# An antibody interface with a bacterial SecC motif-containing protein

The surface this antibody Fv covers on its target, a bacterial SecC motif-containing protein, joins an aromatic patch of strands and helices to a highly charged loop and helix. Every structure and outcome here is a prediction, with no binding measurements behind it.

Target: MSACPCHSEKKYASCCEPFHAGQAWPETAEALMRSRYSAYVLRKIDYLLKTRHPRHQETKERENIEKWANAVVFYKLEILNCSQGKVQDKTGKVEFKAHYKLNGEDGLIHERSRFKRYQGHWSYWDGEMLN

Starting design: VH: QVQLVESGGGVVQPGRSLRLSCAASGFPVLPEDMHWVRQAPGKGLEWVAVIEPFNIDKYYTDSVKGRFTISRDNSKNTLYLQMNTLRAEDTAVYYCARDNNLGFGLSRRGMDVWGKGTTVTVSS VL: DIQMTQSPSSLSASVGDRVTITCRASQSIGYNLNWYQQKPGKAPKLLIYAADSLQSGVPSRFSGSGSGTDFTLTISSLQPEDFATYYCQQYRGDPLTFGGGTKVEIK

This is the structural model for those sequences.
Amino acid sequence: MSACPCHSEKKYASCCEPFHAGQAWPETAEALMRSRYSAYVLRKIDYLLKTRHPRHQETKERENIEKWANAVVFYKLEILNCSQGKVQDKTGKVEFKAHYKLNGEDGLIHERSRFKRYQGHWSYWDGEMLN
Amino acid sequence: QVQLVESGGGVVQPGRSLRLSCAASGFPVLPEDMHWVRQAPGKGLEWVAVIEPFNIDKYYTDSVKGRFTISRDNSKNTLYLQMNTLRAEDTAVYYCARDNNLGFGLSRRGMDVWGKGTTVTVSS
Amino acid sequence: DIQMTQSPSSLSASVGDRVTITCRASQSIGYNLNWYQQKPGKAPKLLIYAADSLQSGVPSRFSGSGSGTDFTLTISSLQPEDFATYYCQQYRGDPLTFGGGTKVEIK
């Protein structure tokens, strides 16, 4: 019974697993963000591609995700702020810090991510790197 | 403050070598797409090279392949361009730039941080 | 390699004019196009990314449009500080390539 990698303090089976398994879609931007973080930790690459808004897709996107997943070990997620992104909203923002180890040294992704709906579902649009 | 500062430019004869440095502050260079872009006197911008996150892949414009090497030193947070077998047509202002990379290895969003440039003049 | 053809190479305009600069890719690049502004003696400045997304801090008189092979940068009402050279740049594939630039001059 593993805790969810997204640091929600829930078990994986009751948190992000239904989304990764295709049984449900995240109902909020925060839930989507957490599920994408967990997917990165667990190397659910197809989920990351599926939940990315197609407007910003690039030919090297799978390769780039794999480079990050192979190079770093994520160990902590902090959600700092959420702006909109509720069940009834069309857009949302989530500011977060994702902590990682690279070659034994600490690293940080501090991002304010934007989310928009694609075909009725929350999807990752783009973000502002704050570090 | 995020900042990039180039150095190492100068006047050199054809066939010689130079090493350009780009010191970064306010952000780590290792997880970023880092570029060299040059501009010959009175000409437009020409992309030269990129080093992708974690030093995994490097790409070069055709005219410099086999002569130039992009690299970075994580301990000094510094990007380099080693330029060998210099030619007159390599004369330019050389800029280093950070591509606005989304986290988790997602899309480039353009070069949003640039250095002031360093001038390389190759002449006999 | 993906070639970027920019037109016109130069133009003259007055303050307040609507200015349109075009950029054409030799093959489809989707939305993977950036626009930069460069003033003499200065480094380029990112204006637009992903064809139509305005970079933070860039005035709203700048806009981008297009997809595939044909792209446009528009300045809705030219200001004195907008006299500069403008470059498009594709990031669909390596090597990355810039257009030849469009110099916007005072009429």

HC and LC mark the binder's heavy and light chains, each numbered sequentially. Every candidate is made from, and compared with, the reference: the best design so far.

## The heavy-chain loops and neighbouring light chain

What comes of L to Y at HC position 106, R to Y at HC 108 and Y to L at LC 49? Predicted binding is essentially unchanged, and the reference stays. In CDR-H3, HC Y106 adds hydrogen bonds to target R36 and E61, while HC Y108 removes a positive charge near target K60. LC L49, however, cannot hydrogen-bond to target R114 and D126 as tyrosine does, so gains and losses may cancel.

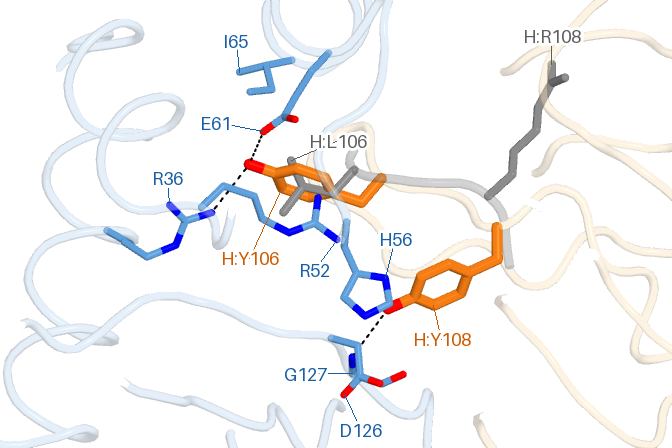
HC L to Y at 106 and R to Y at 108 near target R36, E61 and D126, with old side chains gray, new ones orange and target residues blue. Dashes in these pictures mark polar contacts in a single prediction; the description keeps to bonds found in a majority of the models.

How about Y to G at HC position 59 with Y to M at LC 91? This candidate ranks lower. The tyrosines only graze target K60 and E58, respectively, and their replacements make no lasting contact. LC D94 also loses its salt bridge to target K60, suggesting an indirect cost.

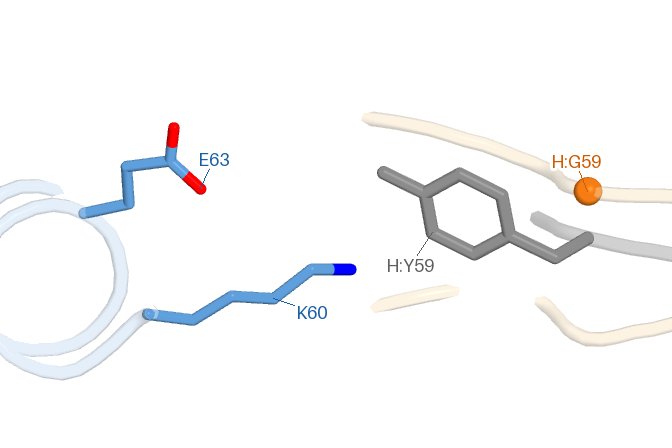
HC Y to G at 59, near target K60 and E63.

What follows from P to L at HC position 31 and G to P at HC 103? Computed binding goes up, making this the reference. HC L31 keeps CDR-H1 against target W68. HC P103 gives up glycine's backbone hydrogen bond to target E111 but rests against W68 and I109, and HC N101 gains hydrogen bonds to target N64 and W68. Proline may both stiffen the loop and cover nonpolar surface.

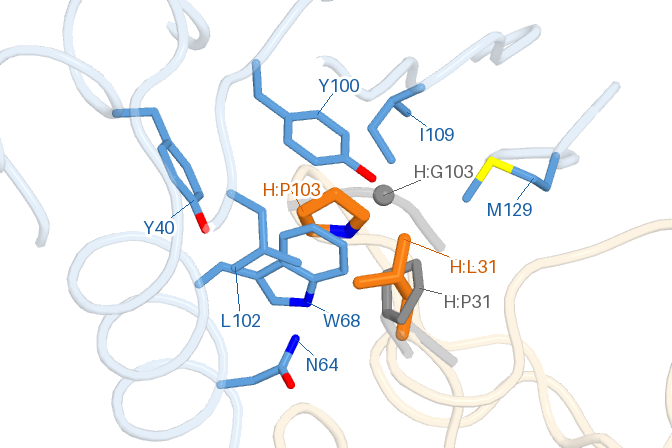
HC P to L at 31 and G to P at 103, near target W68 and I109.

## The charged rim and the helix beside it

What happens with F to N at HC position 27, E to M at HC 52 and Y to T at LC 31? Predicted binding is sharply reduced. Neutral HC M52 touches target N64 but forfeits glutamate's salt bridges to K60 and K67, a likely cause. HC N27 hardly reaches the target, while LC T31 stays against target R55 and adds a hydrogen bond to H56.

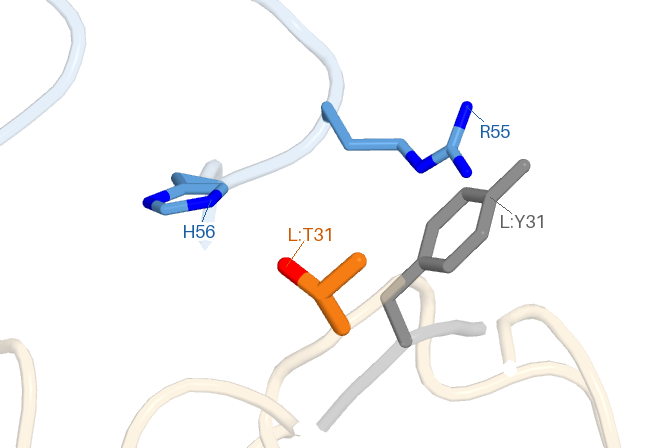
LC Y to T at 31, beside target R55 and H56.

How do Y to F at HC position 59 and G to L at HC 105 fare? They are expected to reduce affinity. HC 59 still just brushes target K60. HC L105 gains contact with target E111 and Y124, but hydrogen bonds from HC N101 to target W68 and HC F104 to target R36 disappear. Leucine's bulk may displace its neighbours.

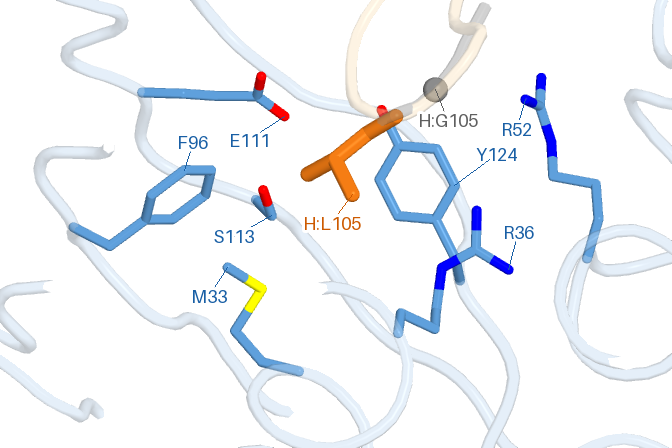
HC G to L at 105, near target R52, E111 and Y124.

And Y to H at LC position 49 with D to T at LC 94? Computed binding goes down. The framework tyrosine's hydrogen bond to target D126 fades to a glancing contact, and uncharged LC T94 loses the salt bridge to target K60. Either loss could matter.

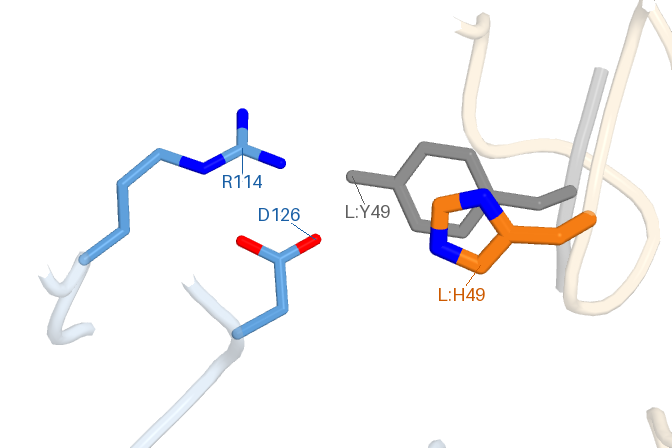
LC Y to H at 49, near target R114 and D126.

What is the effect of F to K at HC position 54 and R to N at HC 109? The pair is predicted to be severely damaging. HC F54 lies against target K67, W68, A71, V72 and L102, whereas lysine reaches only L102 and N103, and the binder shifts on the target. HC N109 preserves the hydrogen bond to target G127's backbone, so the missing ring is the likelier cause.

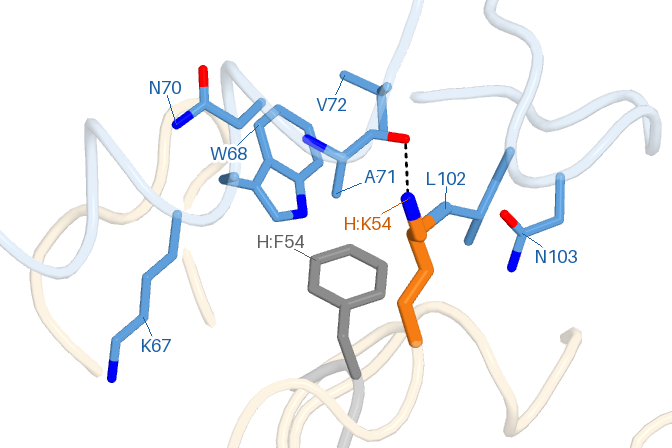
HC F to K at 54, near target W68, A71 and L102.

## Around CDR-H3 and CDR-H2

Where do N to V at HC position 101, G to A at HC 105 and R to K at LC 92 lead? The candidate ranks lower. Valine cannot make asparagine's hydrogen bonds to target N64 and W68, and LC K92 loosens contact with target T59. These losses seem to outweigh HC A105's new packing against target Y124.

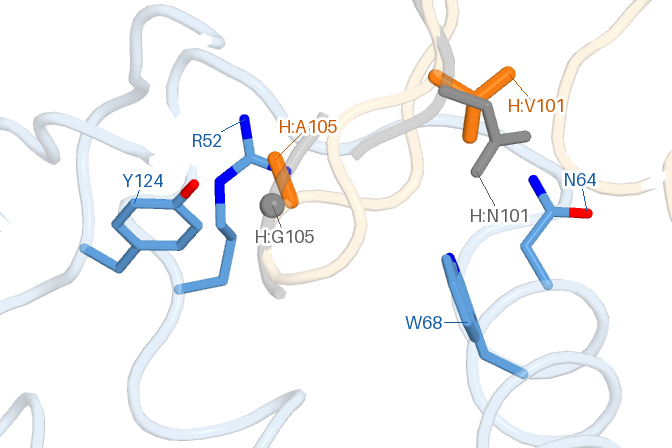
HC N to V at 101 and G to A at 105, near target N64, W68 and Y124.

What about L to P at HC position 31, L to R at HC 106 and Y to D at LC 31? They are predicted to be tolerated, with no gain, so the reference stands. HC R106 trades packing against target R52 and D126 for a salt bridge to E58. LC D31 leaves target R55 and hydrogen-bonds to H56. The restored HC P31 still touches target W68, hinting that leucine is dispensable there.

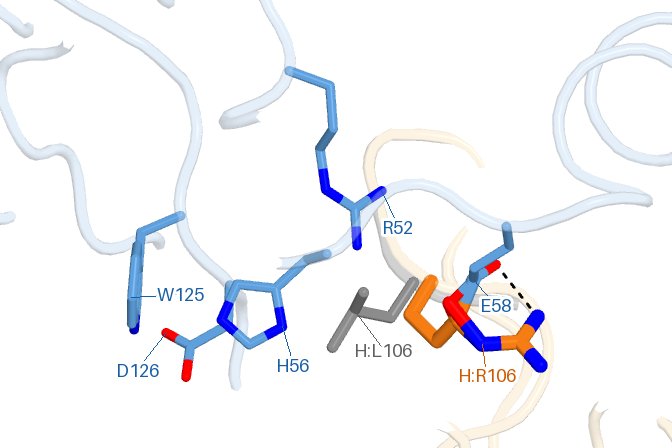
HC L to R at 106, near target R52, E58 and D126.

How does the design respond to P to N at HC position 53 and N to Q at HC 100? Predicted binding is improved, and both substitutions enter the reference. Where proline only skims the target helix, HC N53 offers an amide that hydrogen-bonds to target N64. HC 100 remains in faint contact with target M129, so the new bond is the more plausible contributor.

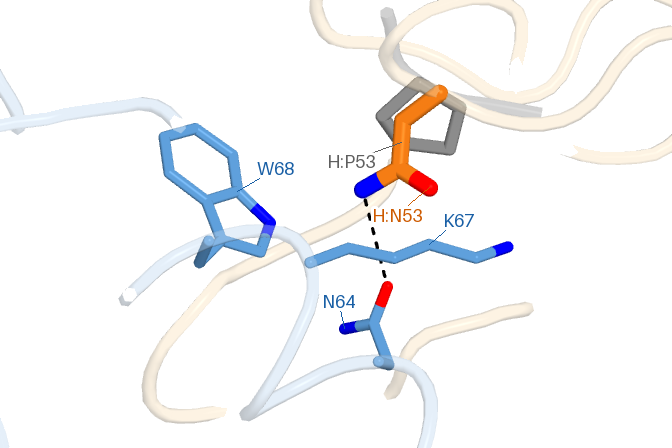
HC P to N at 53, beside target N64, K67 and W68.

What do F to Q at HC position 54 and D to R at HC 57 bring? Computed binding goes down steeply. HC Q54 hydrogen-bonds to the backbone of target K67 but loses the ring's contacts with W68 and L102. HC R57 pairs with target E63, yet sacrifices a salt bridge to K67 and puts positive charge near both K60 and K67. Lost packing and repulsion may both contribute.

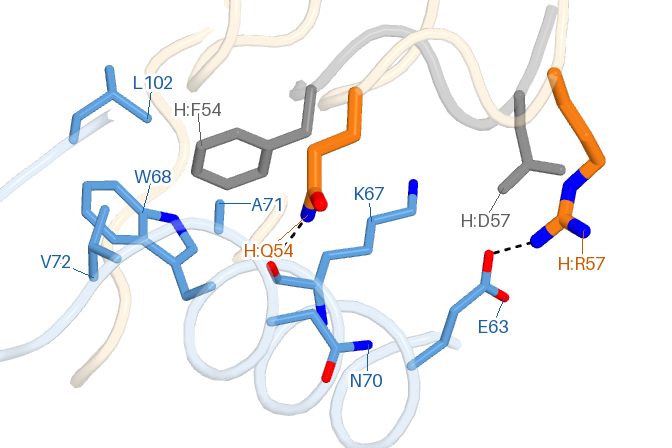
HC F to Q at 54 and D to R at 57, near target E63, K67 and W68.

How does a candidate with Y to V at HC position 59 and G to A at HC 105 compare? It ranks about level, and neither substitution is kept. HC V59 drops a marginal contact with target K60. HC A105 moves its backbone hydrogen bond from target R52 to Y124 and nestles against that residue, so a methyl group appears to fit.

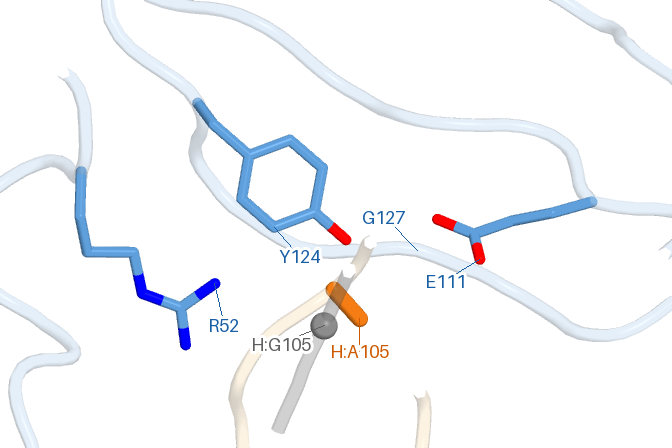
HC G to A at 105, near target R52 and Y124.

What results from I to G at HC position 56, L to P at HC 106 and S to N at HC 107? The trio is expected to enhance affinity and becomes the reference. HC G56 loses contact with target K67, and HC P106 lies against target E58 and E61 instead of H56 and E58. HC N107 stays against target N64 but sheds serine's hydrogen bonds to E58, while HC L102's backbone gains one to target N64. The contacts alone do not explain the gain; a more favorable loop shape might.

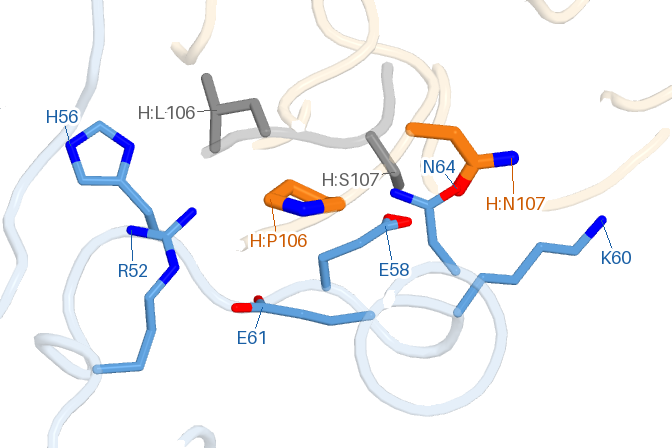
HC L to P at 106 and S to N at 107, near target E58, E61 and N64.

What happens with G to Y at HC position 105 and D to Y at LC 52? Predicted binding is reduced. HC Y105 contacts target R52, H56, Y124 and D126, but the backbones of HC 105 and L102 lose their hydrogen bonds to target N64. LC Y52 replaces a salt bridge to target R55 with packing. The added surface apparently does not repay these polar losses.

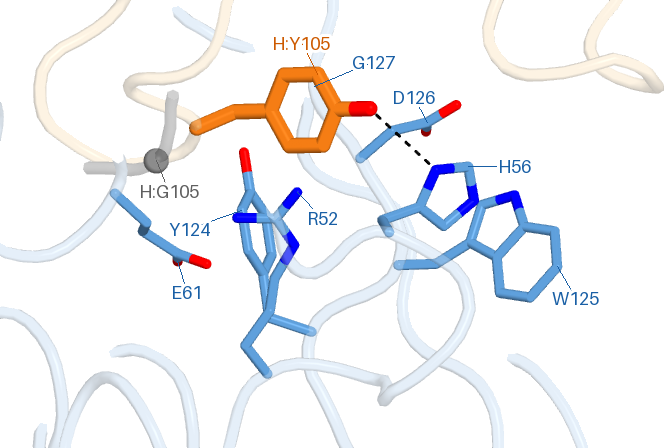
HC G to Y at 105, among target R52, H56, Y124 and D126.

## The whole interface

The best design carries HC L31, N53, G56, Q100, P103, P106 and N107, and ranks far higher than the start in predicted binding. Its substitutions arrive in groups, so none earns the credit alone.

Final design: VH: QVQLVESGGGVVQPGRSLRLSCAASGFPVLLEDMHWVRQAPGKGLEWVAVIENFNGDKYYTDSVKGRFTISRDNSKNTLYLQMNTLRAEDTAVYYCARDQNLPFGPNRRGMDVWGKGTTVTVSS VL: DIQMTQSPSSLSASVGDRVTITCRASQSIGYNLNWYQQKPGKAPKLLIYAADSLQSGVPSRFSGSGSGTDFTLTISSLQPEDFATYYCQQYRGDPLTFGGGTKVEIK

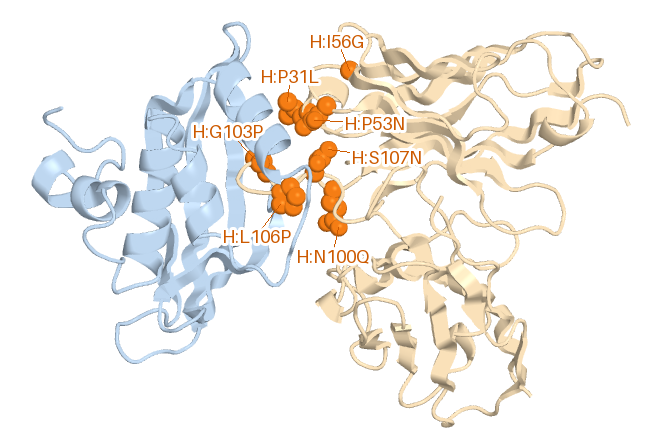
The final complex, with the target pale blue, the binder pale orange and side chains that differ from the start as orange spheres.

The predictions favor a nonpolar core: aromatic HC F54 against target W68 and A71, with HC P103 against target W68 and I109. HC F104 sits among target Y40, F74 and F96, although no candidate varies it. Alongside, they favor amides at HC 53 and 101 that hydrogen-bond to target N64, and a small residue at HC 105. HC 106 accepts varied side chains.

At the rim, they favor acids facing the target's basic residues: HC E52 for target K60 and K67, LC D94 for target K60, and LC D52 for target R55. LC Y49 adds hydrogen bonds to target R114 and D126. The predictions argue against neutralizing those acids, placing positive charge at HC 57, making HC 54 polar or crowding HC 105.